Client: The target is photosystem I assembly protein Ycf3 from Blepharisma stoltei, possibly a single domain: MECYKEAIRIDPNNAKTYNDIGDIFLNEERLEEAINHYNDAIRINPNCAIYYSNKGNALDGLGRREEAMECYKEATRIDPNDADAYNDIGTISHNEERYEEAIKHYNDAIRINPNKALYYTNKGNALFWLGRREEATECYKEVIRIDPNAVGAYYSINYLL

The starting minibinder is: SSPAERRAREYFRLAQELARRIRELYEEYLEEMERLRDPGERHEARQEMLAIFDSSHIALLLAREELKDSEYRDEFERLFAAFKELMEDAKRR

Predicted complex (target, then binder):
């Protein structure tokens, strides 16, 4: 923290410095303070997708889902190739039980990065809750293919389905 | 044994293995979270763990329906309750 205070005194217009301070507060679970510093970074440089994603993560941690979604959407507007941001949007819809909407966003994440087991796990879970079990099983097979550490768990899950 | 008894025994065995494996993954996750410093990596690890809990919950709900009239029902219900405590703990973090 002391180094970041000195960096601000030297150059108060360095957006990355404020983002890095926000990251420290985020790791300490001081989410409101993290958001305040991410806002400082955004004020200085409003075209960095990472600042919005980080703010979204902090807002989600506070349960402020609508605000988190707006941040992730801004991140995707700035960087349309950020697969994780689409997945994060999908998880907000998913946790509100809007499963068809969530799947659209998971498909966007998969289109951008088809080798991330998490996206298939999330899609499979949403498909199951919609009653689309065969499609869910196909997603879990992709998890098994991509992530050897998940093989045992998903083998059992697919057998039980 | 009858086909139904064999199916129930197999479902219960798989439910036990799944619950055991998820406990192992959660312990590994907690250890990893003690080492990770990058917020993006911490966010991703948490999302992966929550997604696996959701998948496992789905599978155990299906096993529950299959086992409800079996000799394994009471033991399964204890296993399921323990699993839900872990899942709740993960969501609180």
């Amino acid at each position: 923290m002391e180094c970041y205070k000195e960096a601000i005194r030297i150059d108060p217009n360095n957006a990355k410095t404020y983002n890095d301070i926000g990251d420290i507060f985020l790791n300490e679970e001081r989410l409101e303070e993290a958001i305040n510093h991410y806002n400082d970074a955004i004020r200085i440089n409003p075209n960095c997708a990472i600042y919005y994603s980080n703010k979204g993560n902090a807002l989600d941690g506070l349960g402020r889902r609508e605000e988190a979604m707006e941040c992730y959407k801004e991140a995707t507007r700035i960087d349309p190739n950020d697969a994780d941001a689409y997945n994060d949007i999908g998880t907000i819809s998913h946790n509100e039980e809007r499963y068809e909407e969530a799947i659209k966003h998971y498909n966007d994440a998969i289109r951008i990065n088809p080798n991330k087991a998490l996206y298939y796990t999330n899609k499979g879970n949403a498909l199951f809750w919609l009653g689309r079990r065969e499609e869910a099983t196909e997603c879990y097979k992709e998890v098994i293919r991509i992530d050897p550490n998940a093989v045992g768990a998903y083998y059992s899950i697919n057998y039980l389905l | 044994s009858s086909p139904a008894e064999r199916r129930a025994r197999e479902y219960f065995r798989l439910a036990q293995e799944l619950a055991r494996r998820i406990r192992e993954l959660y312990e590994e996750y907690l250890e990893e979270m003690e080492r990770l410093r990058d917020p993006g990596e911490r966010h991703e690890a948490r999302q992966e763990m929550l997604a696996i809990f959701d998948s496992s919950h789905i599978a155990l709900l299906l096993a529950r329906e299959e086992l409800k009239d079996s000799e394994y029902r009471d033991e399964f219900e204890r296993l399921f309750a323990a699993f839900k405590e872990l899942m709740e703990d993960a969501k609180r973090r």

How does it sit?

Consultant: Structures and binding changes here are computed, not measured in a lab. The binder's second helix supplies most contacts. Near its beginning, H43 hydrogen-bonds to target D88, and E44 forms a salt bridge with target K116. Midway, A51 rests against target T121, and D54 hydrogen-bonds to target H94, N125 and W129. Farther along, I58, L61 and L62 cover the patch around target F128 and W129. The first helix lies against the target's C-terminal end.

Client: What does the first step, H43R/A51F, do?

Consultant: It is predicted to bind far worse. Originally, H43 meets target N57 and D88, and the backbone of A51 hydrogen-bonds to target N125. The edited binder cannot be placed reliably. Both side chains grow, so crowding is plausible, but this step cannot separate their effects. The starting design remains the template.

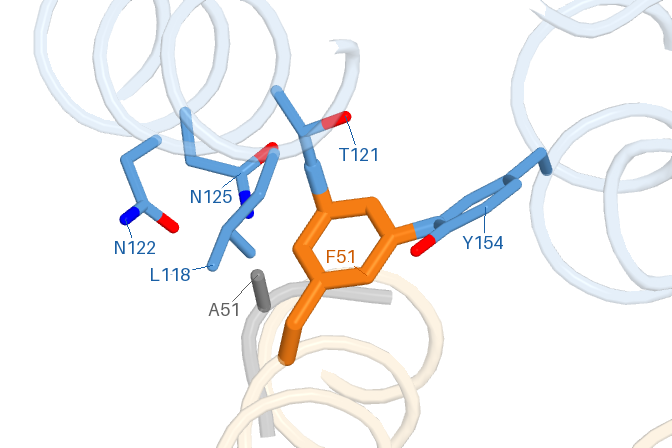
A51F is shown with the old side chain gray, the new one orange, and target residues including T121 and N125 blue. Only one of the repeated predictions is pictured each time, with dashes for its possible hydrogen bonds; the text goes by what most predictions agree on, which may be fewer bonds.

Client: And A51L/A63N?

Consultant: The calculation strongly disfavors it. In the template, A51 sits against target T121, while A63, later in the second helix, only grazes target L160. Again no dependable arrangement emerges. Both rejected pairs enlarge residue 51, which casts suspicion on bulk there.

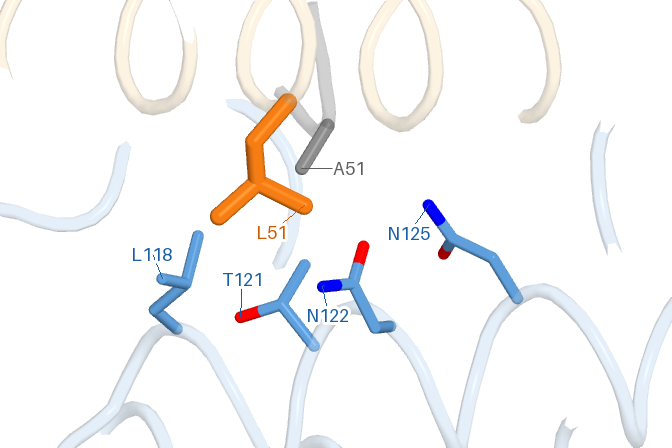
A51L is shown with target L118, T121, N122 and N125.

Client: What about I58F?

Consultant: It is predicted to bind worse and is dropped. Isoleucine nestles among target N125, F128 and W129, whereas phenylalanine keeps only F128. Binder S55 also loses its hydrogen bond to target N125. A branched aliphatic side chain seems to fit this aromatic patch better than another rigid ring.

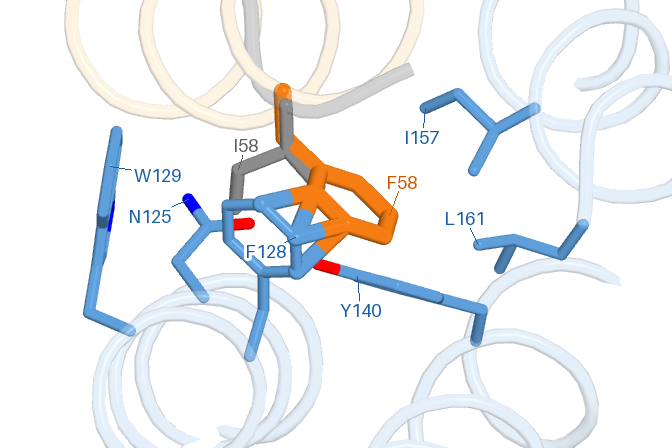
I58F appears with target residues including N125, F128 and W129.

Client: How does L25A/M87E fare?

Consultant: It is computed to be favorable and becomes the template. L25, in the first helix, only brushes target N149, and alanine makes no lasting contact. Neither does residue 87 in the third helix, before or after. The binder shifts: its Y11 and L14 leave target L160, Y11 gaining packing and a backbone hydrogen bond with target Y159, and L14 meeting target Y155. That resettling may explain the gain, but neither edit can be credited alone.

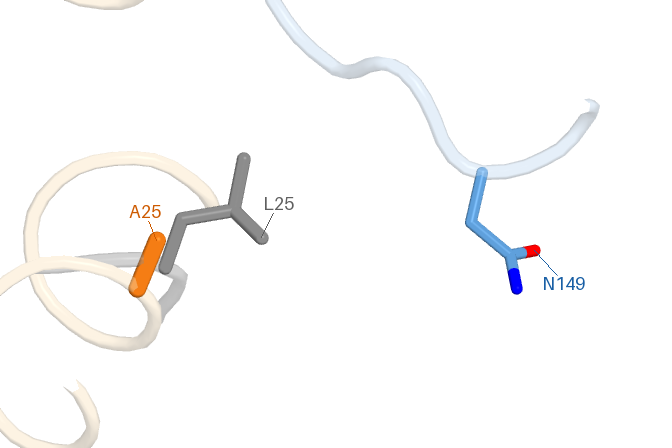
L25A is shown beside target N149.

Client: What happens with L14Q?

Consultant: It is predicted to be neutral, so leucine stays. Leucine lies against target Y155 and Y159, and the more polar glutamine keeps only Y155. The lost contact appears dispensable.

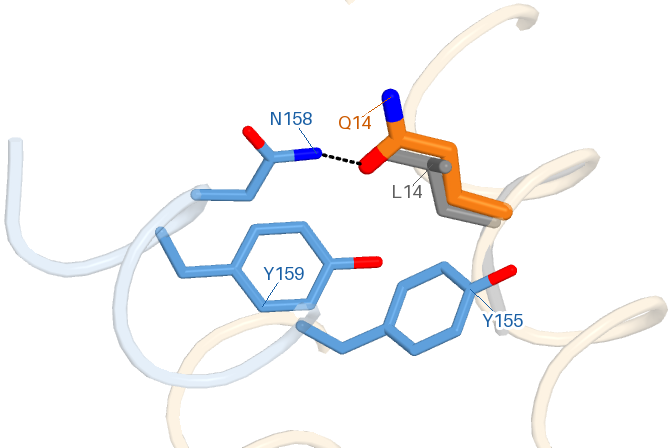
L14Q appears with target Y155, N158 and Y159.

Client: And E48L?

Consultant: It is predicted to destabilize the complex greatly and is discarded. Both side chains lean on target L118 from the second helix, and binder S55 even regains its hydrogen bond to target N125. The contacts do not explain this loss.

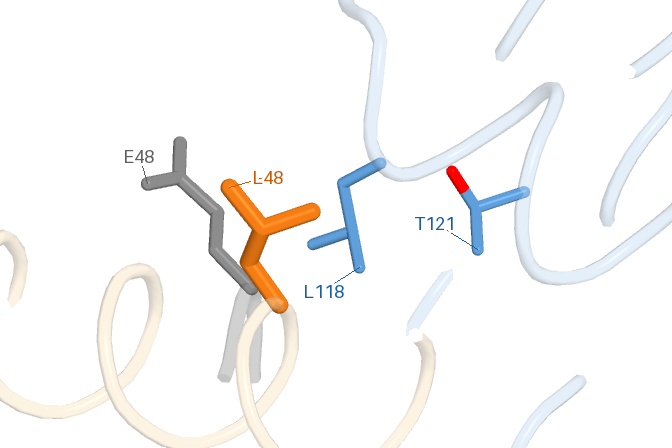
E48L is shown with target L118 and T121.

Client: What does P39F/L61P do?

Consultant: It is computed to be highly unfavorable, so the template stands. At the beginning of the second helix, residue 39 trades target D23 for L26, N27 and N57. Residue 61 loses target W129, and binder Y11 and L14 lose contacts too. New ones, including a salt bridge from binder R42 to target E29, do not compensate. Proline lacks a backbone amide hydrogen and may distort the helix at 61, though that edit is not isolated.

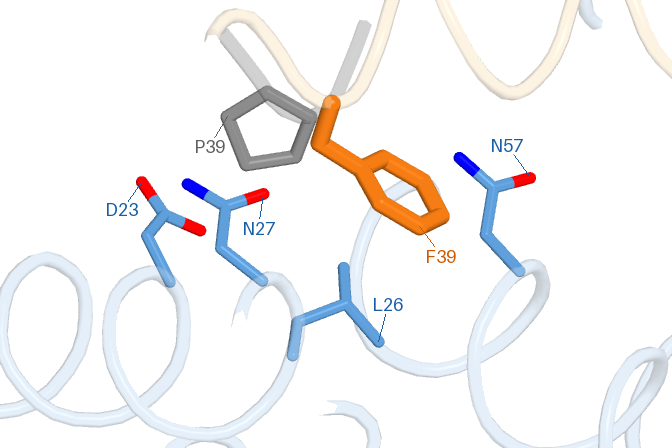
P39F appears with target D23, L26, N27 and N57.

Client: How about E44D/I52L?

Consultant: The pair is predicted to be neutral and is not kept. The shorter aspartate loses the salt bridge to target K116 while staying near the like-charged target D84. Residue 52 goes from skimming target V151 and G152 to resting on V151, and binder E17 and I22 lose contacts. These changes may cancel, or each may matter little.

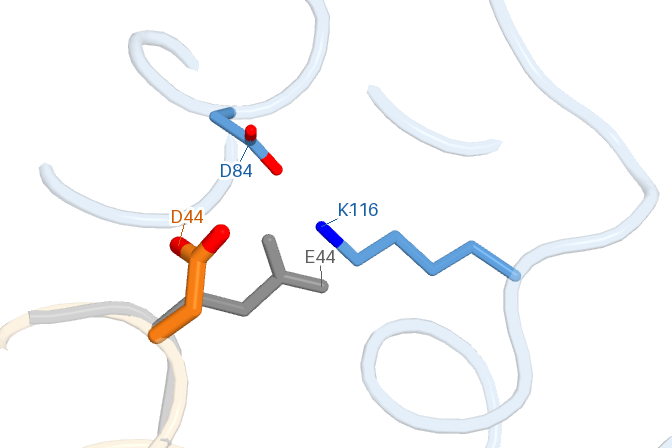
E44D is shown with target D84 and K116.

Client: And A51L by itself?

Consultant: It is predicted to be severely deleterious, so alanine stays. Alanine fits against target T121 with its backbone bonded to target N125, but leucine leaves the binder without a trustworthy placement. This edit alone suffices for the loss, suggesting that the helix passes too close to the target to admit a large side chain.

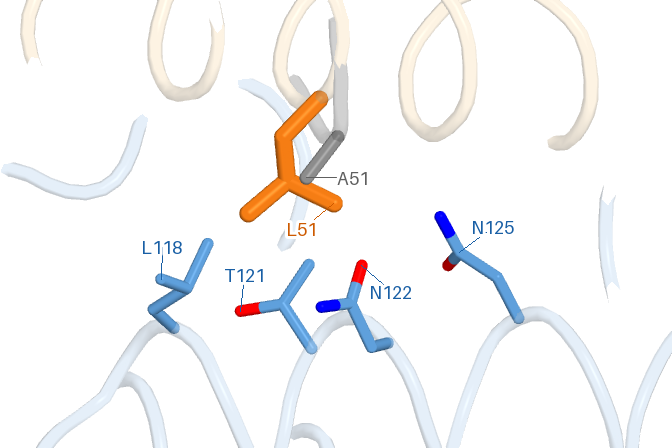
A51L appears among target L118, T121, N122 and N125.

Client: What comes of E28A/E71R?

Consultant: Predicted binding is about the same, and the template is unchanged. Neither position, in the first helix and a loop respectively, steadily touches the target before or after, which probably explains why the charge changes are tolerated.

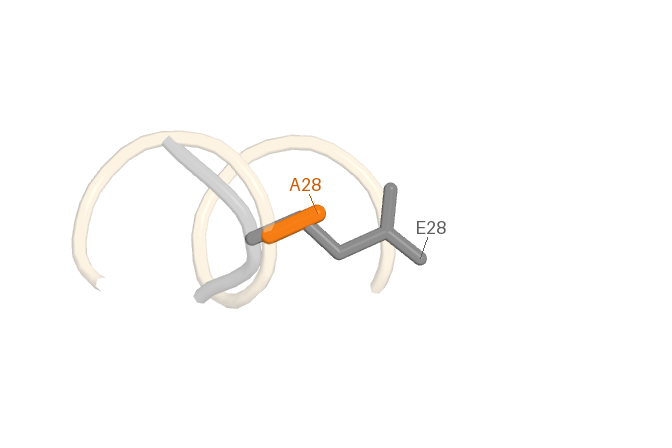
E28A is shown with no target residue near enough to draw.

Client: And I22Y/I52V?

Consultant: The calculation is indifferent, and neither edit is carried forward. I22, in the first helix, rests on target V151, which tyrosine only grazes. Valine at 52 skims target V151 and G152 just as isoleucine does. Close packing here seems to count for little.

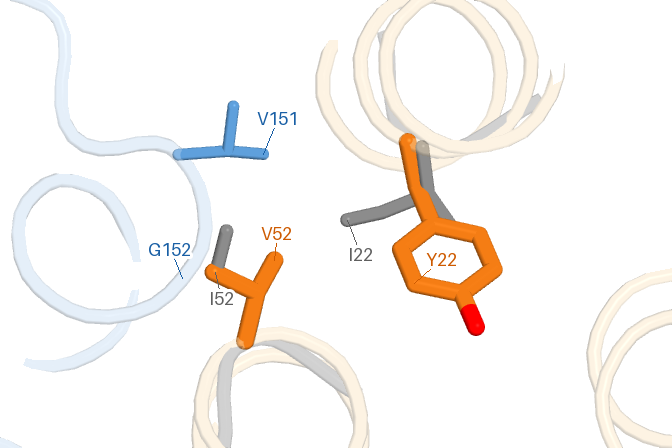
I22Y and I52V appear with target V151 and G152.

Client: What does D54E do?

Consultant: It is predicted to bind better and joins the template. Glutamate keeps the hydrogen bonds to target H94 and W129. It gives up the one to target N125 while still lying against that residue, and adds packing on H94. The extra methylene plausibly lets the carboxylate reach the ring nitrogens more comfortably.

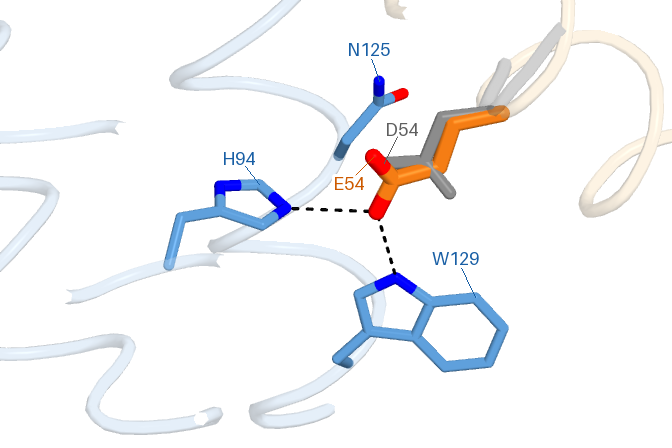
D54E is shown with target H94, N125 and W129.

Client: How does E48Q fare?

Consultant: It is predicted to be neutral, and glutamate stays. Contact with target L118 loosens, and binder R42 stops packing against target N27. Set beside E48L, this suggests that position 48 needs polarity more than negative charge.

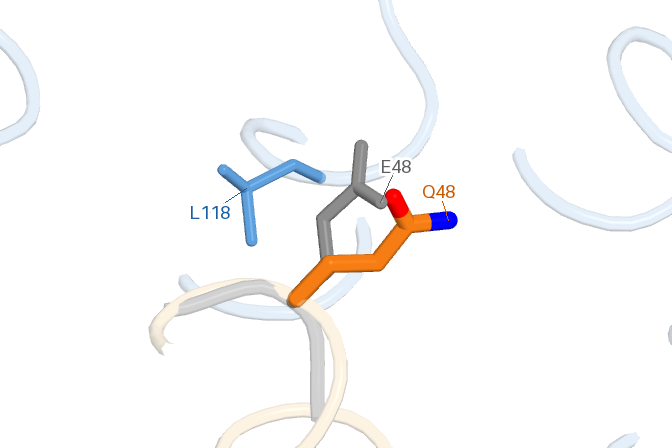
E48Q appears beside target L118.

Client: What about E44D alone?

Consultant: It is computed to make little difference and is not adopted. This time aspartate preserves the salt bridge to target K116, still near target D84. Since the earlier pair loses that bridge without penalty, it may not be decisive.

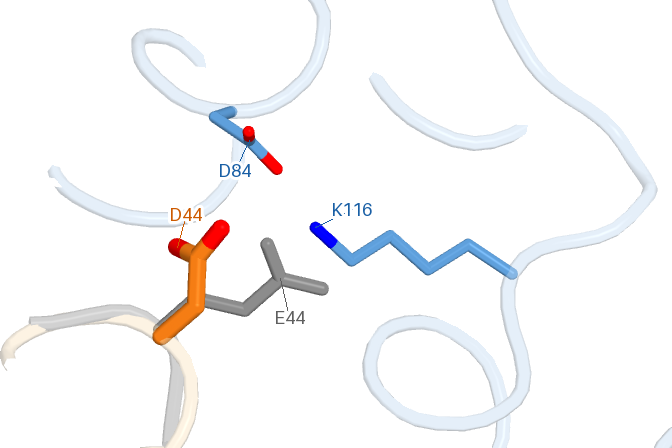
E44D appears with target D84 and K116.

Client: And E54T?

Consultant: It is strongly disfavored by the calculation. Threonine still touches target N125 but loses the hydrogen bonds to target H94 and W129. It is probably too short, and it lacks the carboxylate that aspartate and glutamate both offer.

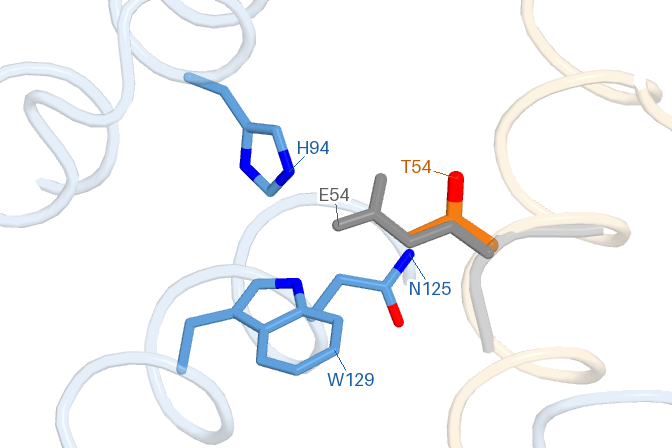
E54T is shown with target H94, N125 and W129.

Client: Which design is best overall?

Consultant: The template carrying L25A/D54E/M87E, which is predicted to bind far better than the start: SSPAERRAREYFRLAQELARRIREAYEEYLEEMERLRDPGERHEARQEMLAIFESSHIALLLAREELKDSEYRDEFERLFAAFKELEEDAKRR

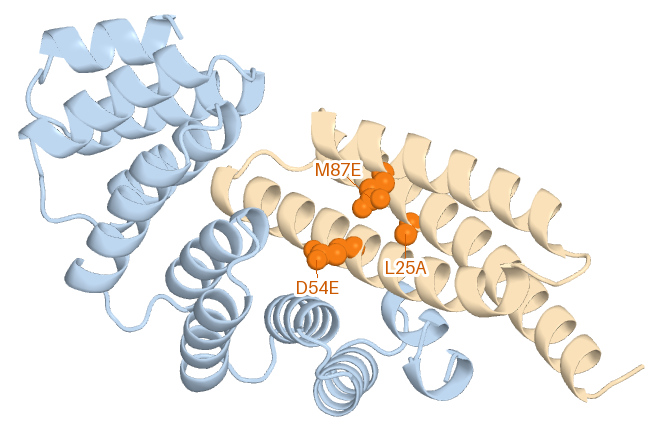
The final complex shows the target in pale blue, the binder in pale orange, and the side chains of L25A/D54E/M87E as orange spheres.

Client: So what does this target want from a binder?

Consultant: The predictions favor an interface carried by the second helix: small alanine at 51 against target T121, a carboxylate at 54, preferably glutamate, for target H94 and W129, and isoleucine over phenylalanine at 58 against target F128 and W129. They favor a polar residue at 48, and A25 with E87 as a pair. Binder H43, P39 and L61 are sensible to keep, though that evidence comes only from paired edits. Positions 14, 22, 28, 44, 52 and 71 tolerate the replacements tried. The predictions argue against bulk at 51, leucine at 48, threonine at 54 and, less certainly, proline at 61.